# Reading a minibinder interface on a DUF2087 protein

The target is a DUF2087 domain-containing protein from Nocardiopsis. Its binding site is a helical surface bordered by loops, where small side chains lie among charged ones.

Target sequence: MPEERGPRELTEHERGEVLRTYMPQGRITAVPVRRPDRLVLLDQVARAFEPGVRYTGAEVNAVLCRFSADLVVLRRSLVDEGFMEQDRTHYWRCGGTVDL

Starting minibinder, 68 residues: MPPALLREGGDPEAFVRELASQGFSLEELRAILRGLAEFSRREPPRSRRKWREVVRLLRRLVRERAAA

Computed backbone of the complex, before any changes:
């Protein structure tokens, strides 16, 4: 159900609480068990990737390093939850909040 | 924000120095090393020099921390 608080303010307050809890100072210190909270984290991480850009696996890992040492888990989560896609050689952003 | 390594003027030494300052434990640094080393072998030849340097510097950092 879409939120009419602009721009989606209700989501921003809840996002803020999740990010302060699980991403203090921008680094993931614990992975939320609850999927809605985890999606907030993944959306925040996905914003570090430029839409329309194709990244090699090494480039993805370089972006991810500043968020977590668990690169394999984080990269897999981004793909599994629909924030990124991959082929045999590259990854690209395909989901998440659009920054305009 | 893209990491310093992927931005203009980025270099492997600056990237590893940033990692060294972020408070990662030894085991966390080992995990980062594994992830970057695995994918760096898949880079095109023209970018392999940069990624090999990142891996070399990070491997050195890990060895230094393990010996401390």
């Amino acid at each position: 159900m879409p939120e009419e608080r602009g721009p989606r303010e209700l989501t921003e307050h809840e996002r803020g609480e999740v990010l302060r809890t699980y991403m203090p100072q921008g680094r993931i210190t614990a992975v939320p068990v609850r999927r809605p909270d985890r999606l907030v984290l993944l959306d925040q991480v996905a914003r570090a990737f430029e839409p329309g850009v194709r990244y090699t696996g090494a480039e993805v890992n370089a972006v991810l390093c500043r968020f977590s040492a668990d690169l394999v888990v984080l990269r897999r989560s981004l793909v599994d939850e629909g924030f990124m896609e991959q082929d045999r050689t590259h990854y690209w952003r395909c989901g998440g909040t659009v920054d305009l | 924000m893209p990491p310093a390594l992927l931005r203009e003027g980025g270099d492997p030494e600056a990237f590893v120095r940033e990692l060294a300052s972020q408070g990662f434990s030894l085991e966390e640094l080992r995990a980062i090393l594994r992830g970057l080393a695995e994918f760096s072998r898949r880079e095109p030849p023209r970018s392999r020099r940069k990624w090999r340097e990142v891996v070399r510097l990070l491997r050195r950092l890990v060895r230094e921390r393990a010996a401390a």

All structures and binding effects here come from computational prediction, not laboratory measurement. Each trial makes one swap in the working design, the best binder so far, and only a swap that improves on it is kept.

## Around target Arg27 and Cys65

Trial 1. Binder Gly23, in a loop, only grazes target Arg27. Evaluate Gly23 to Glu: is the predicted binder better, worse or equivalent?

Result: Worse. Glu23 makes a backbone hydrogen bond to Arg27, but binder Gln22 loses its own. The added charge apparently earns no salt bridge, and the loop may miss glycine's flexibility.

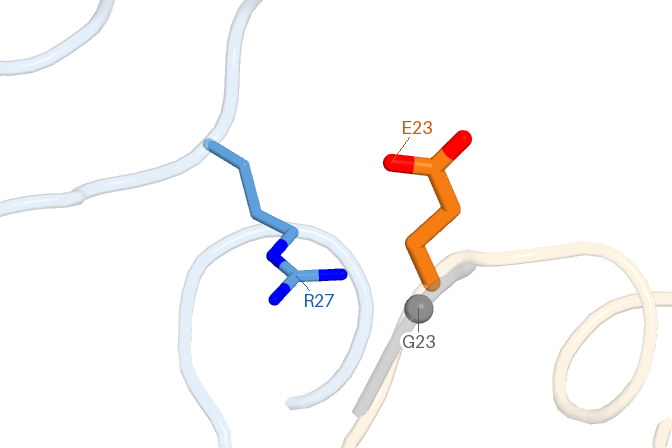
Gly23 to Glu beside target Arg27, with the old side chain gray, the new one orange and target residues blue. These views use one predicted model apiece and draw its polar contacts as dashes; the description keeps to bonds found in a majority of the models.

Trial 2. Binder Leu19, in helix 1, rests against target Cys65. Following Leu19 to Ile, how does the binder compare with the working design?

Result: It is predicted to bind better, and Ile19 is kept. Ile19 hardly reaches Cys65, and binder Phe15 and Ile32 lose their packing there, so the contacts do not explain the gain.

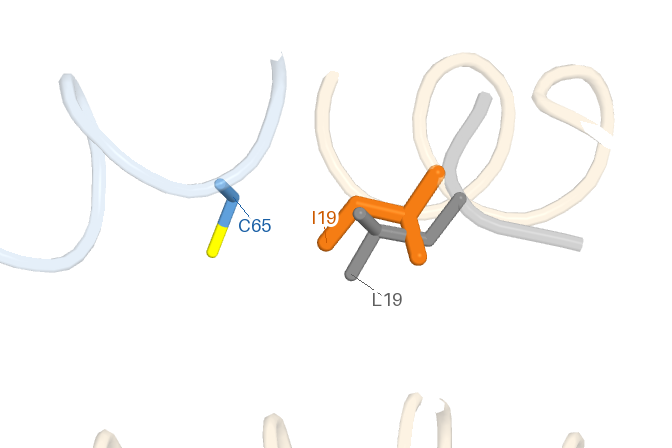
Leu19 to Ile beside target Cys65.

## Along the target helix and its flanking loops

Trial 3. Binder Glu43, in a loop, hydrogen-bonds to target Thr56 and lies against Thr56 and Ala58, near the like charge of target Glu59. Does Glu43 to Ala hurt or help?

Result: It hurts predicted binding greatly, leaving no reliable bound arrangement. Losing the hydrogen bond and packing probably outweighs any relief from repulsion.

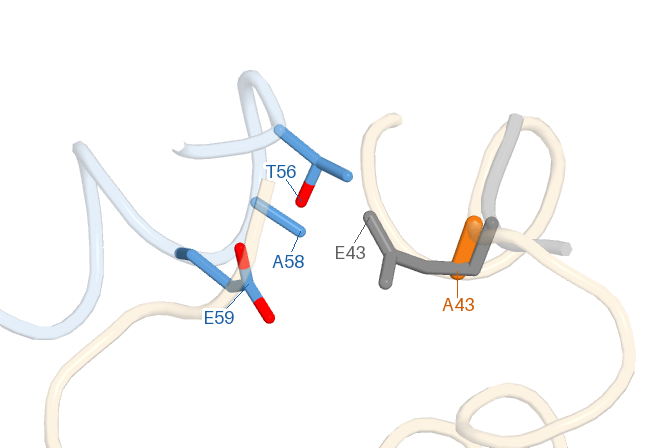
Glu43 to Ala, overlaid on the earlier pose, with target Thr56, Ala58 and Glu59.

Trial 4. Binder Phe15, in helix 1, covers target Ala62. Does the Phe15 to Met variant retain less affinity than the working design?

Result: Yes, far less is predicted, and the binder's placement becomes uncertain. Flexible methionine may be a poor substitute for a broad, rigid ring.

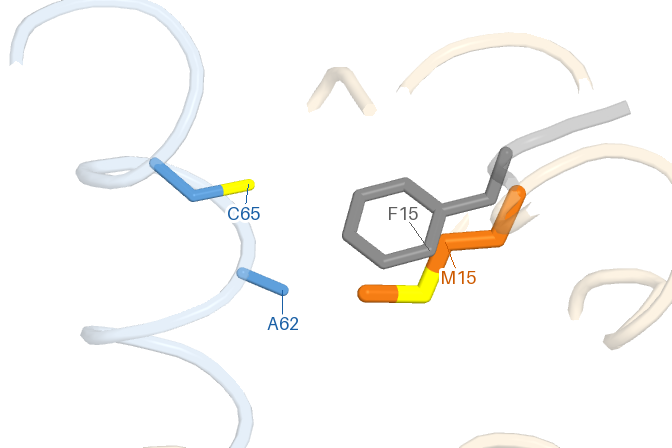
Phe15 to Met with target Ala62 and Cys65.

Trial 5. Binder Pro3, in the opening loop, sits against target Ala62 and Val63. Evaluate Pro3 to Phe: better binder, worse binder or equivalent?

Result: A far worse binder, by prediction. Phe3 only brushes Val63, and binder Leu6 leaves target Glu59. Binder Met1 now meets target Arg66, while binder Arg7 reaches Glu59 and the backbone of target Arg54. The loop seems to rearrange unprofitably.

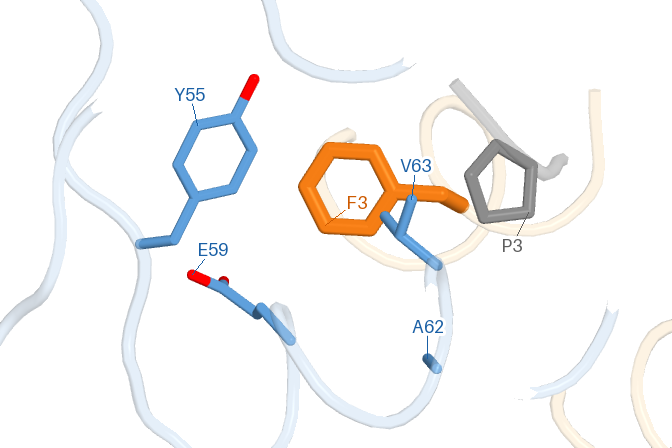
Pro3 to Phe with target Tyr55, Glu59, Ala62 and Val63.

Trial 6. Binder Pro3 again starts against target Ala62 and Val63. Following Pro3 to Met, how does binding compare?

Result: It is modelled as far weaker. Met3 keeps both contacts and adds target Arg66. Binder Arg7 gains a salt bridge to target Glu59, and binder Ile19 and Trp51 gain packing. These additions cannot explain the decline, which may reflect the loss of proline's rigidity.

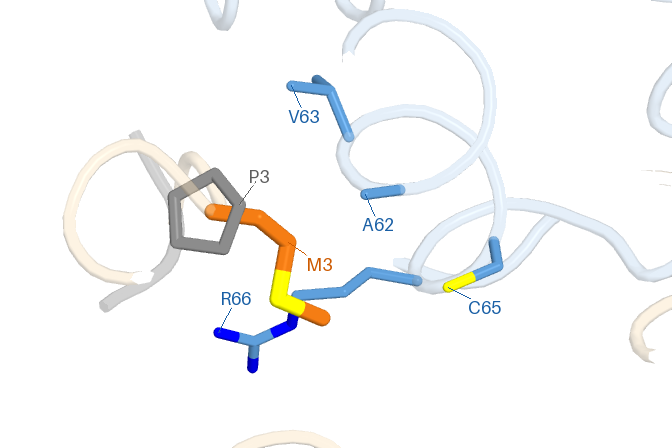
Pro3 to Met with target Ala62, Val63, Cys65 and Arg66.

Trial 7. Binder Ile32, in helix 2, leans on target Ala69. Does Ile32 to Trp hurt or help?

Result: It hurts predicted binding severely, and no dependable complex emerges. Tryptophan is probably too bulky for this space.

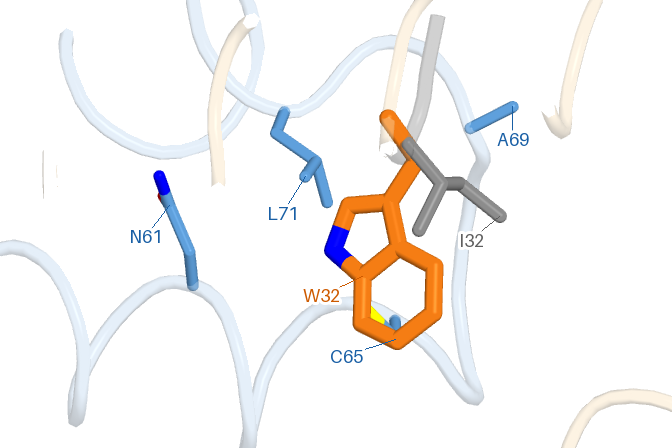
Ile32 to Trp, overlaid on the earlier pose, with target Asn61, Cys65, Ala69 and Leu71.

Trial 8. Binder Glu43 hydrogen-bonds to target Thr56 and touches Ala58. Does the Glu43 to Asn variant retain less affinity?

Result: Yes, computed affinity falls sharply, and the binding position is unresolved. Asparagine can form hydrogen bonds, but may lack the reach or charge needed here.

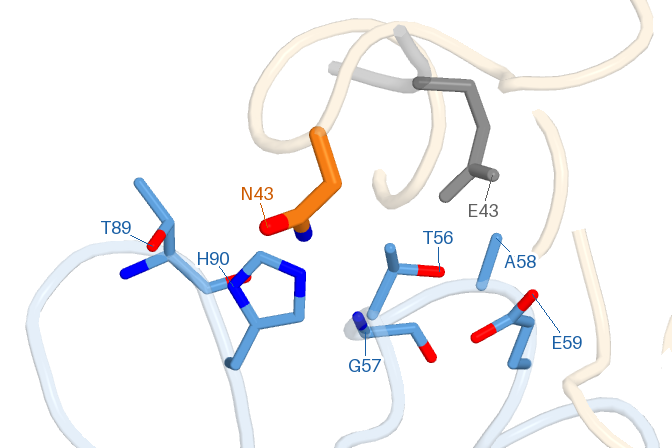
Glu43 to Asn, overlaid on the earlier pose, with target residues including Thr56, Ala58 and Glu59.

Trial 9. Binder Ser40, in helix 2, skims target Ala58. Evaluate Ser40 to Thr: better, worse or equivalent?

Result: A worse predicted binder. Thr40 makes no lasting target contact, although binder Trp51 gains target Ala62. Threonine's branched side chain may sit less comfortably in this helix.

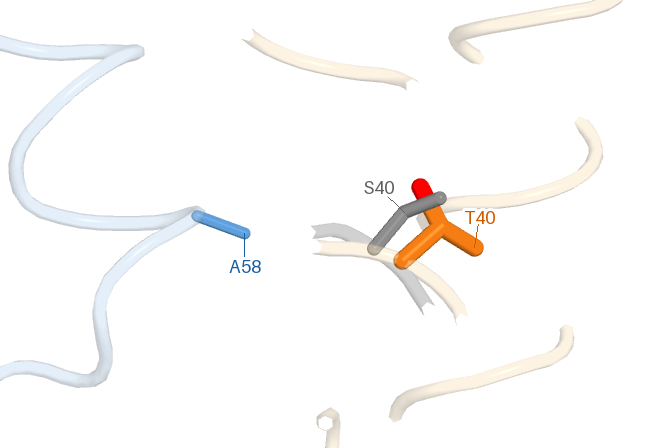
Ser40 to Thr beside target Ala58.

Trial 10. Binder Met1, at the tip of the opening loop, lightly touches target Arg66. Following Met1 to Trp, how does the binder compare with the working design?

Result: It is expected to bind far worse and cannot be placed with confidence. Methionine's faint contact does not explain so large an effect.

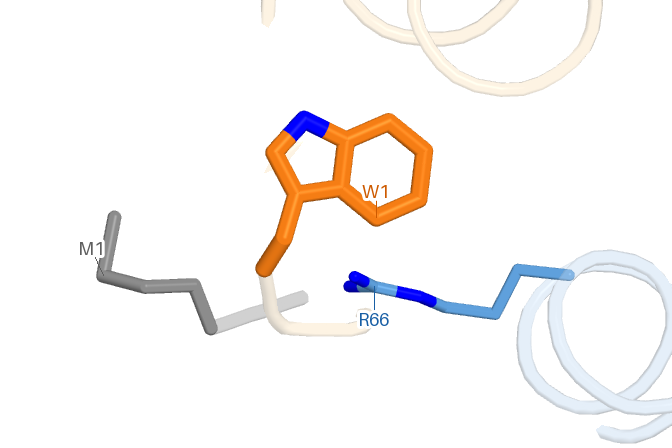
Met1 to Trp beside target Arg66.

Trial 11. Binder Trp51, in helix 3, lies across target Ala58 and Glu59. Does Trp51 to Glu hurt or help?

Result: It hurts badly in the prediction, which yields no trustworthy complex. Losing the large ring is a likely cause, perhaps compounded by a negative charge near Glu59.

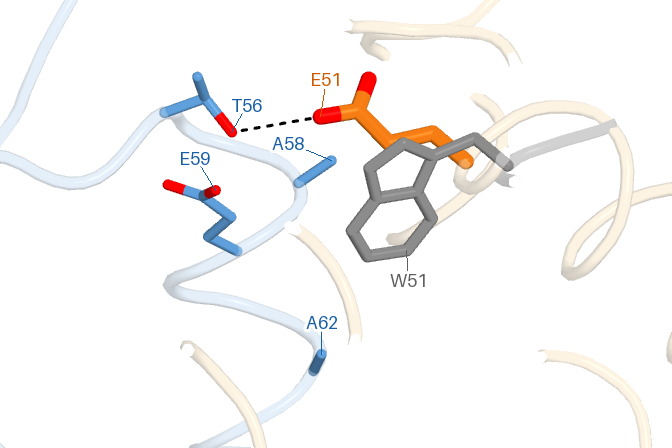
Trp51 to Glu with target Thr56, Ala58, Glu59 and Ala62.

Trial 12. Binder Pro3 still contacts target Ala62 and Val63. Does the Pro3 to Val variant retain less affinity?

Result: Yes, much less is predicted. Val3 keeps both contacts and adds target Tyr55, and binder Met1 and Arg7 gain contacts too. However, binder Leu6 leaves target Glu59, and binder Phe24 leaves target Ala69. Hydrophobic replacements of three sizes all fall short, suggesting that proline's backbone constraint is what matters.

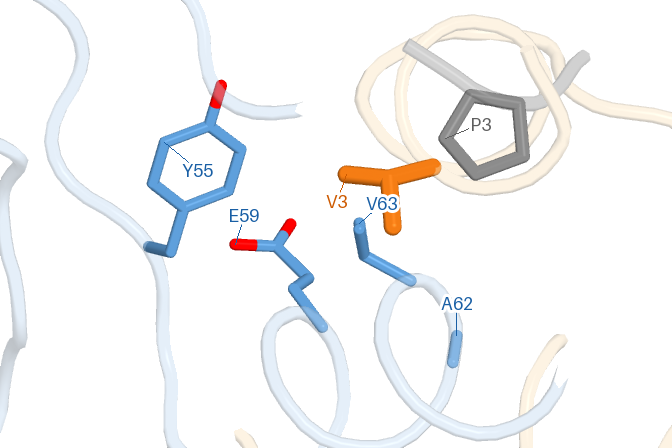
Pro3 to Val, with the old binder overlaid on the new pose, beside target Tyr55, Glu59, Ala62 and Val63.

Trial 13. Binder Glu43 holds target Thr56 while sitting near the target's acidic Glu59. Evaluate Glu43 to Arg: better, worse or equivalent?

Result: Far worse in predicted binding, with no settled placement. Reversing the charge looks attractive, but arginine, like alanine and asparagine, probably cannot reproduce glutamate's fit against Thr56.

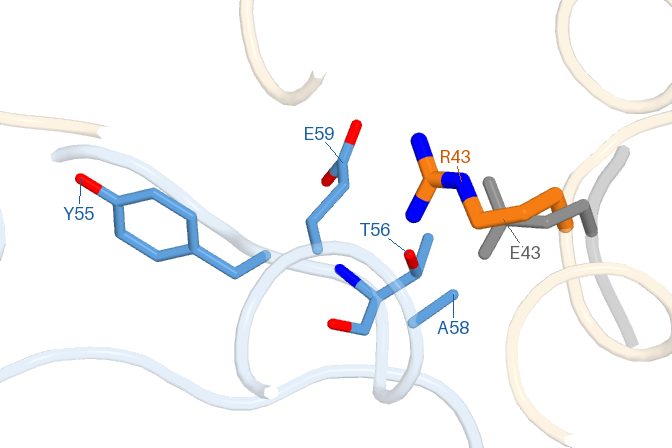
Glu43 to Arg, overlaid on the earlier pose, with target Tyr55, Thr56, Ala58 and Glu59.

Trial 14. Binder Trp51 covers target Ala58 and Glu59. Following Trp51 to Ala, how does binding compare?

Result: It is computed to be far weaker, and the bound geometry is uncertain. Alanine adds no charge, so the missing ring is the likelier common cause for both swaps here.

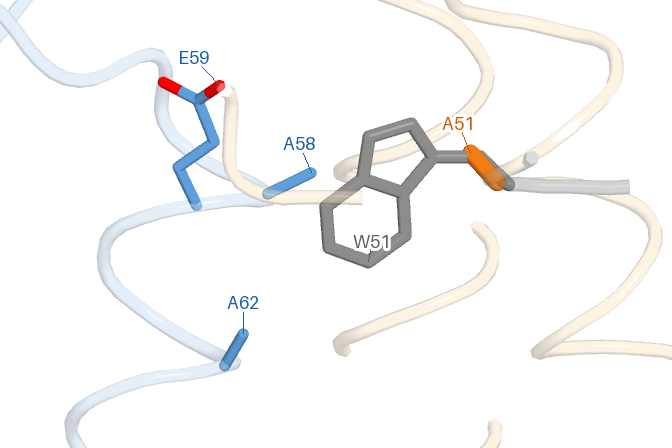
Trp51 to Ala, overlaid on the earlier pose, with target Ala58, Glu59 and Ala62.

Trial 15. Binder Pro44, in a loop, has no consistent target contact. Does Pro44 to Leu hurt or help?

Result: It hurts modelled binding. Leu44 grazes target Thr56, and binder Phe15 and Trp51 gain packing, but binder Glu43 loses its hydrogen bond to Thr56 and its contact with target Ala58. Proline probably positions its neighbour.

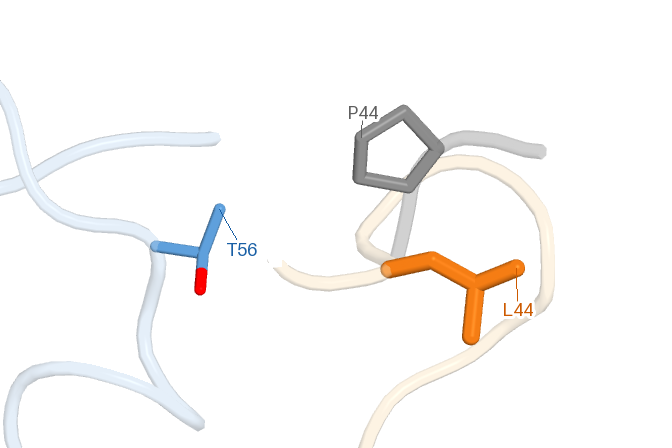
Pro44 to Leu beside target Thr56.

## Near target Arg66 and Arg75

Trial 16. Binder Gln22, in helix 1, makes a backbone hydrogen bond to target Arg27 and rests on target Arg66. Does the Gln22 to Tyr variant retain less affinity?

Result: No, it is predicted to hold more, and Tyr22 is kept. It preserves both contacts and adds target Cys65. Binder Ile19 also settles against Cys65, and binder Phe24 reaches target Ser68. The ring plausibly fills out this patch.

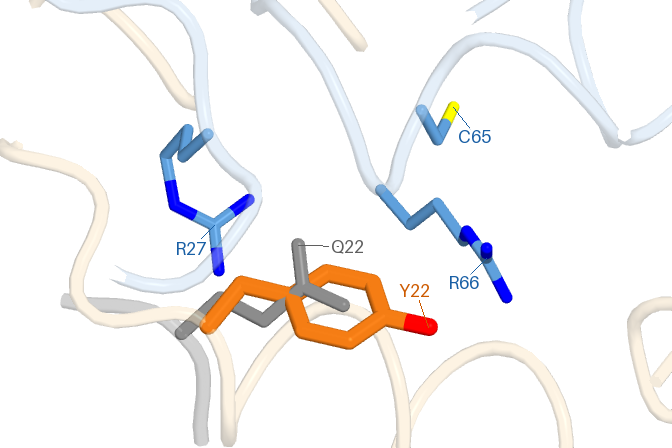
Gln22 to Tyr with target Arg27, Cys65 and Arg66.

Trial 17. Binder Phe39, in helix 2, lies against target Gly57, Ala58 and Arg75. Evaluate Phe39 to Glu: better, worse or equivalent?

Result: A better predicted binder, so Glu39 is kept. It retains those contacts and forms a salt bridge with Arg75, while binder Glu28 gains another with target Arg27. Pairing charges without sacrificing packing likely explains the gain.

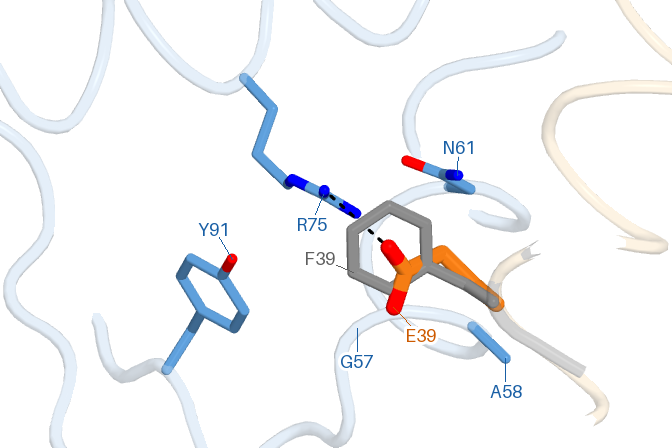
Phe39 to Glu with target Gly57, Ala58, Asn61, Arg75 and Tyr91.

Trial 18. Binder Glu39 now pairs with target Arg75 and touches Gly57 and Ala58. Following Glu39 to Trp, how does the binder compare with the working design?

Result: It is predicted to bind far worse, with no convincing placement. Tryptophan cannot form the salt bridge and may crowd a space that accommodates phenylalanine.

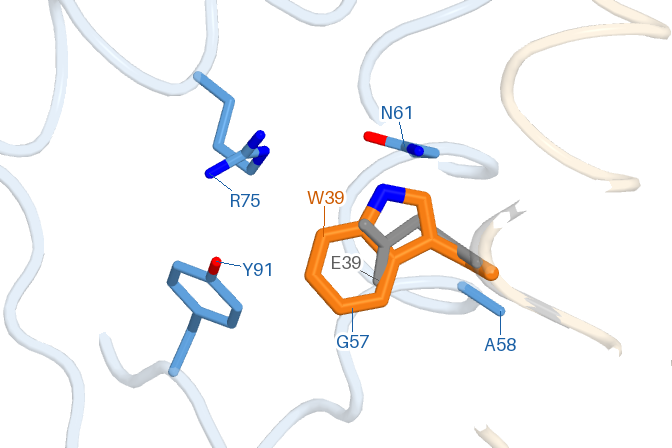
Glu39 to Trp with target Gly57, Ala58, Asn61, Arg75 and Tyr91.

## The whole interface

The best design comes from trial 17 and combines Leu19 to Ile, Gln22 to Tyr and Phe39 to Glu. It is predicted to bind far better than the start, with a confidently modelled interface.

Final sequence: MPPALLREGGDPEAFVREIASYGFSLEELRAILRGLAEESRREPPRSRRKWREVVRLLRRLVRERAAA

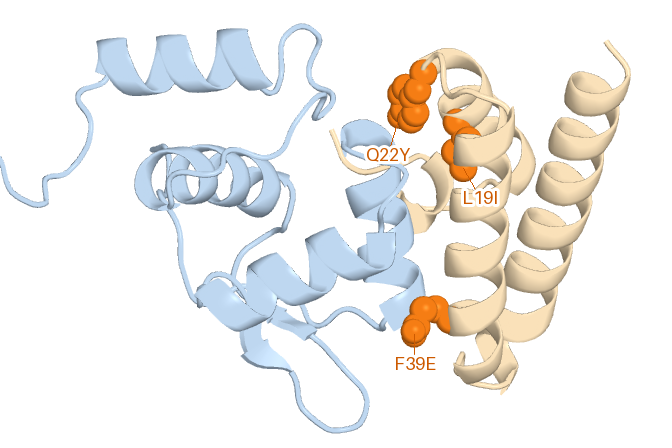
The final complex, with the target pale blue, the binder pale orange and side chains that differ from the start as orange spheres.

The predictions favor glutamates at binder positions 39 and 43, the first pairing with target Arg75 and the second hydrogen-bonding to target Thr56 despite a nearby like charge. Around target Cys65, they favor tyrosine at binder position 22 and, for less clear reasons, isoleucine at 19. The target's small alanines suit hydrophobic partners: binder Trp51 on Ala58, Phe15 on Ala62 and Ile32 on Ala69.

They also favor keeping binder Pro3, Gly23, Ser40 and Pro44, probably for local backbone shape. Avoid tryptophan at binder positions 1, 32 and 39, and avoid removing the rings at 15 and 51. Extra contacts alone are a poor guide, since predicted binding can fall even as a swap adds them.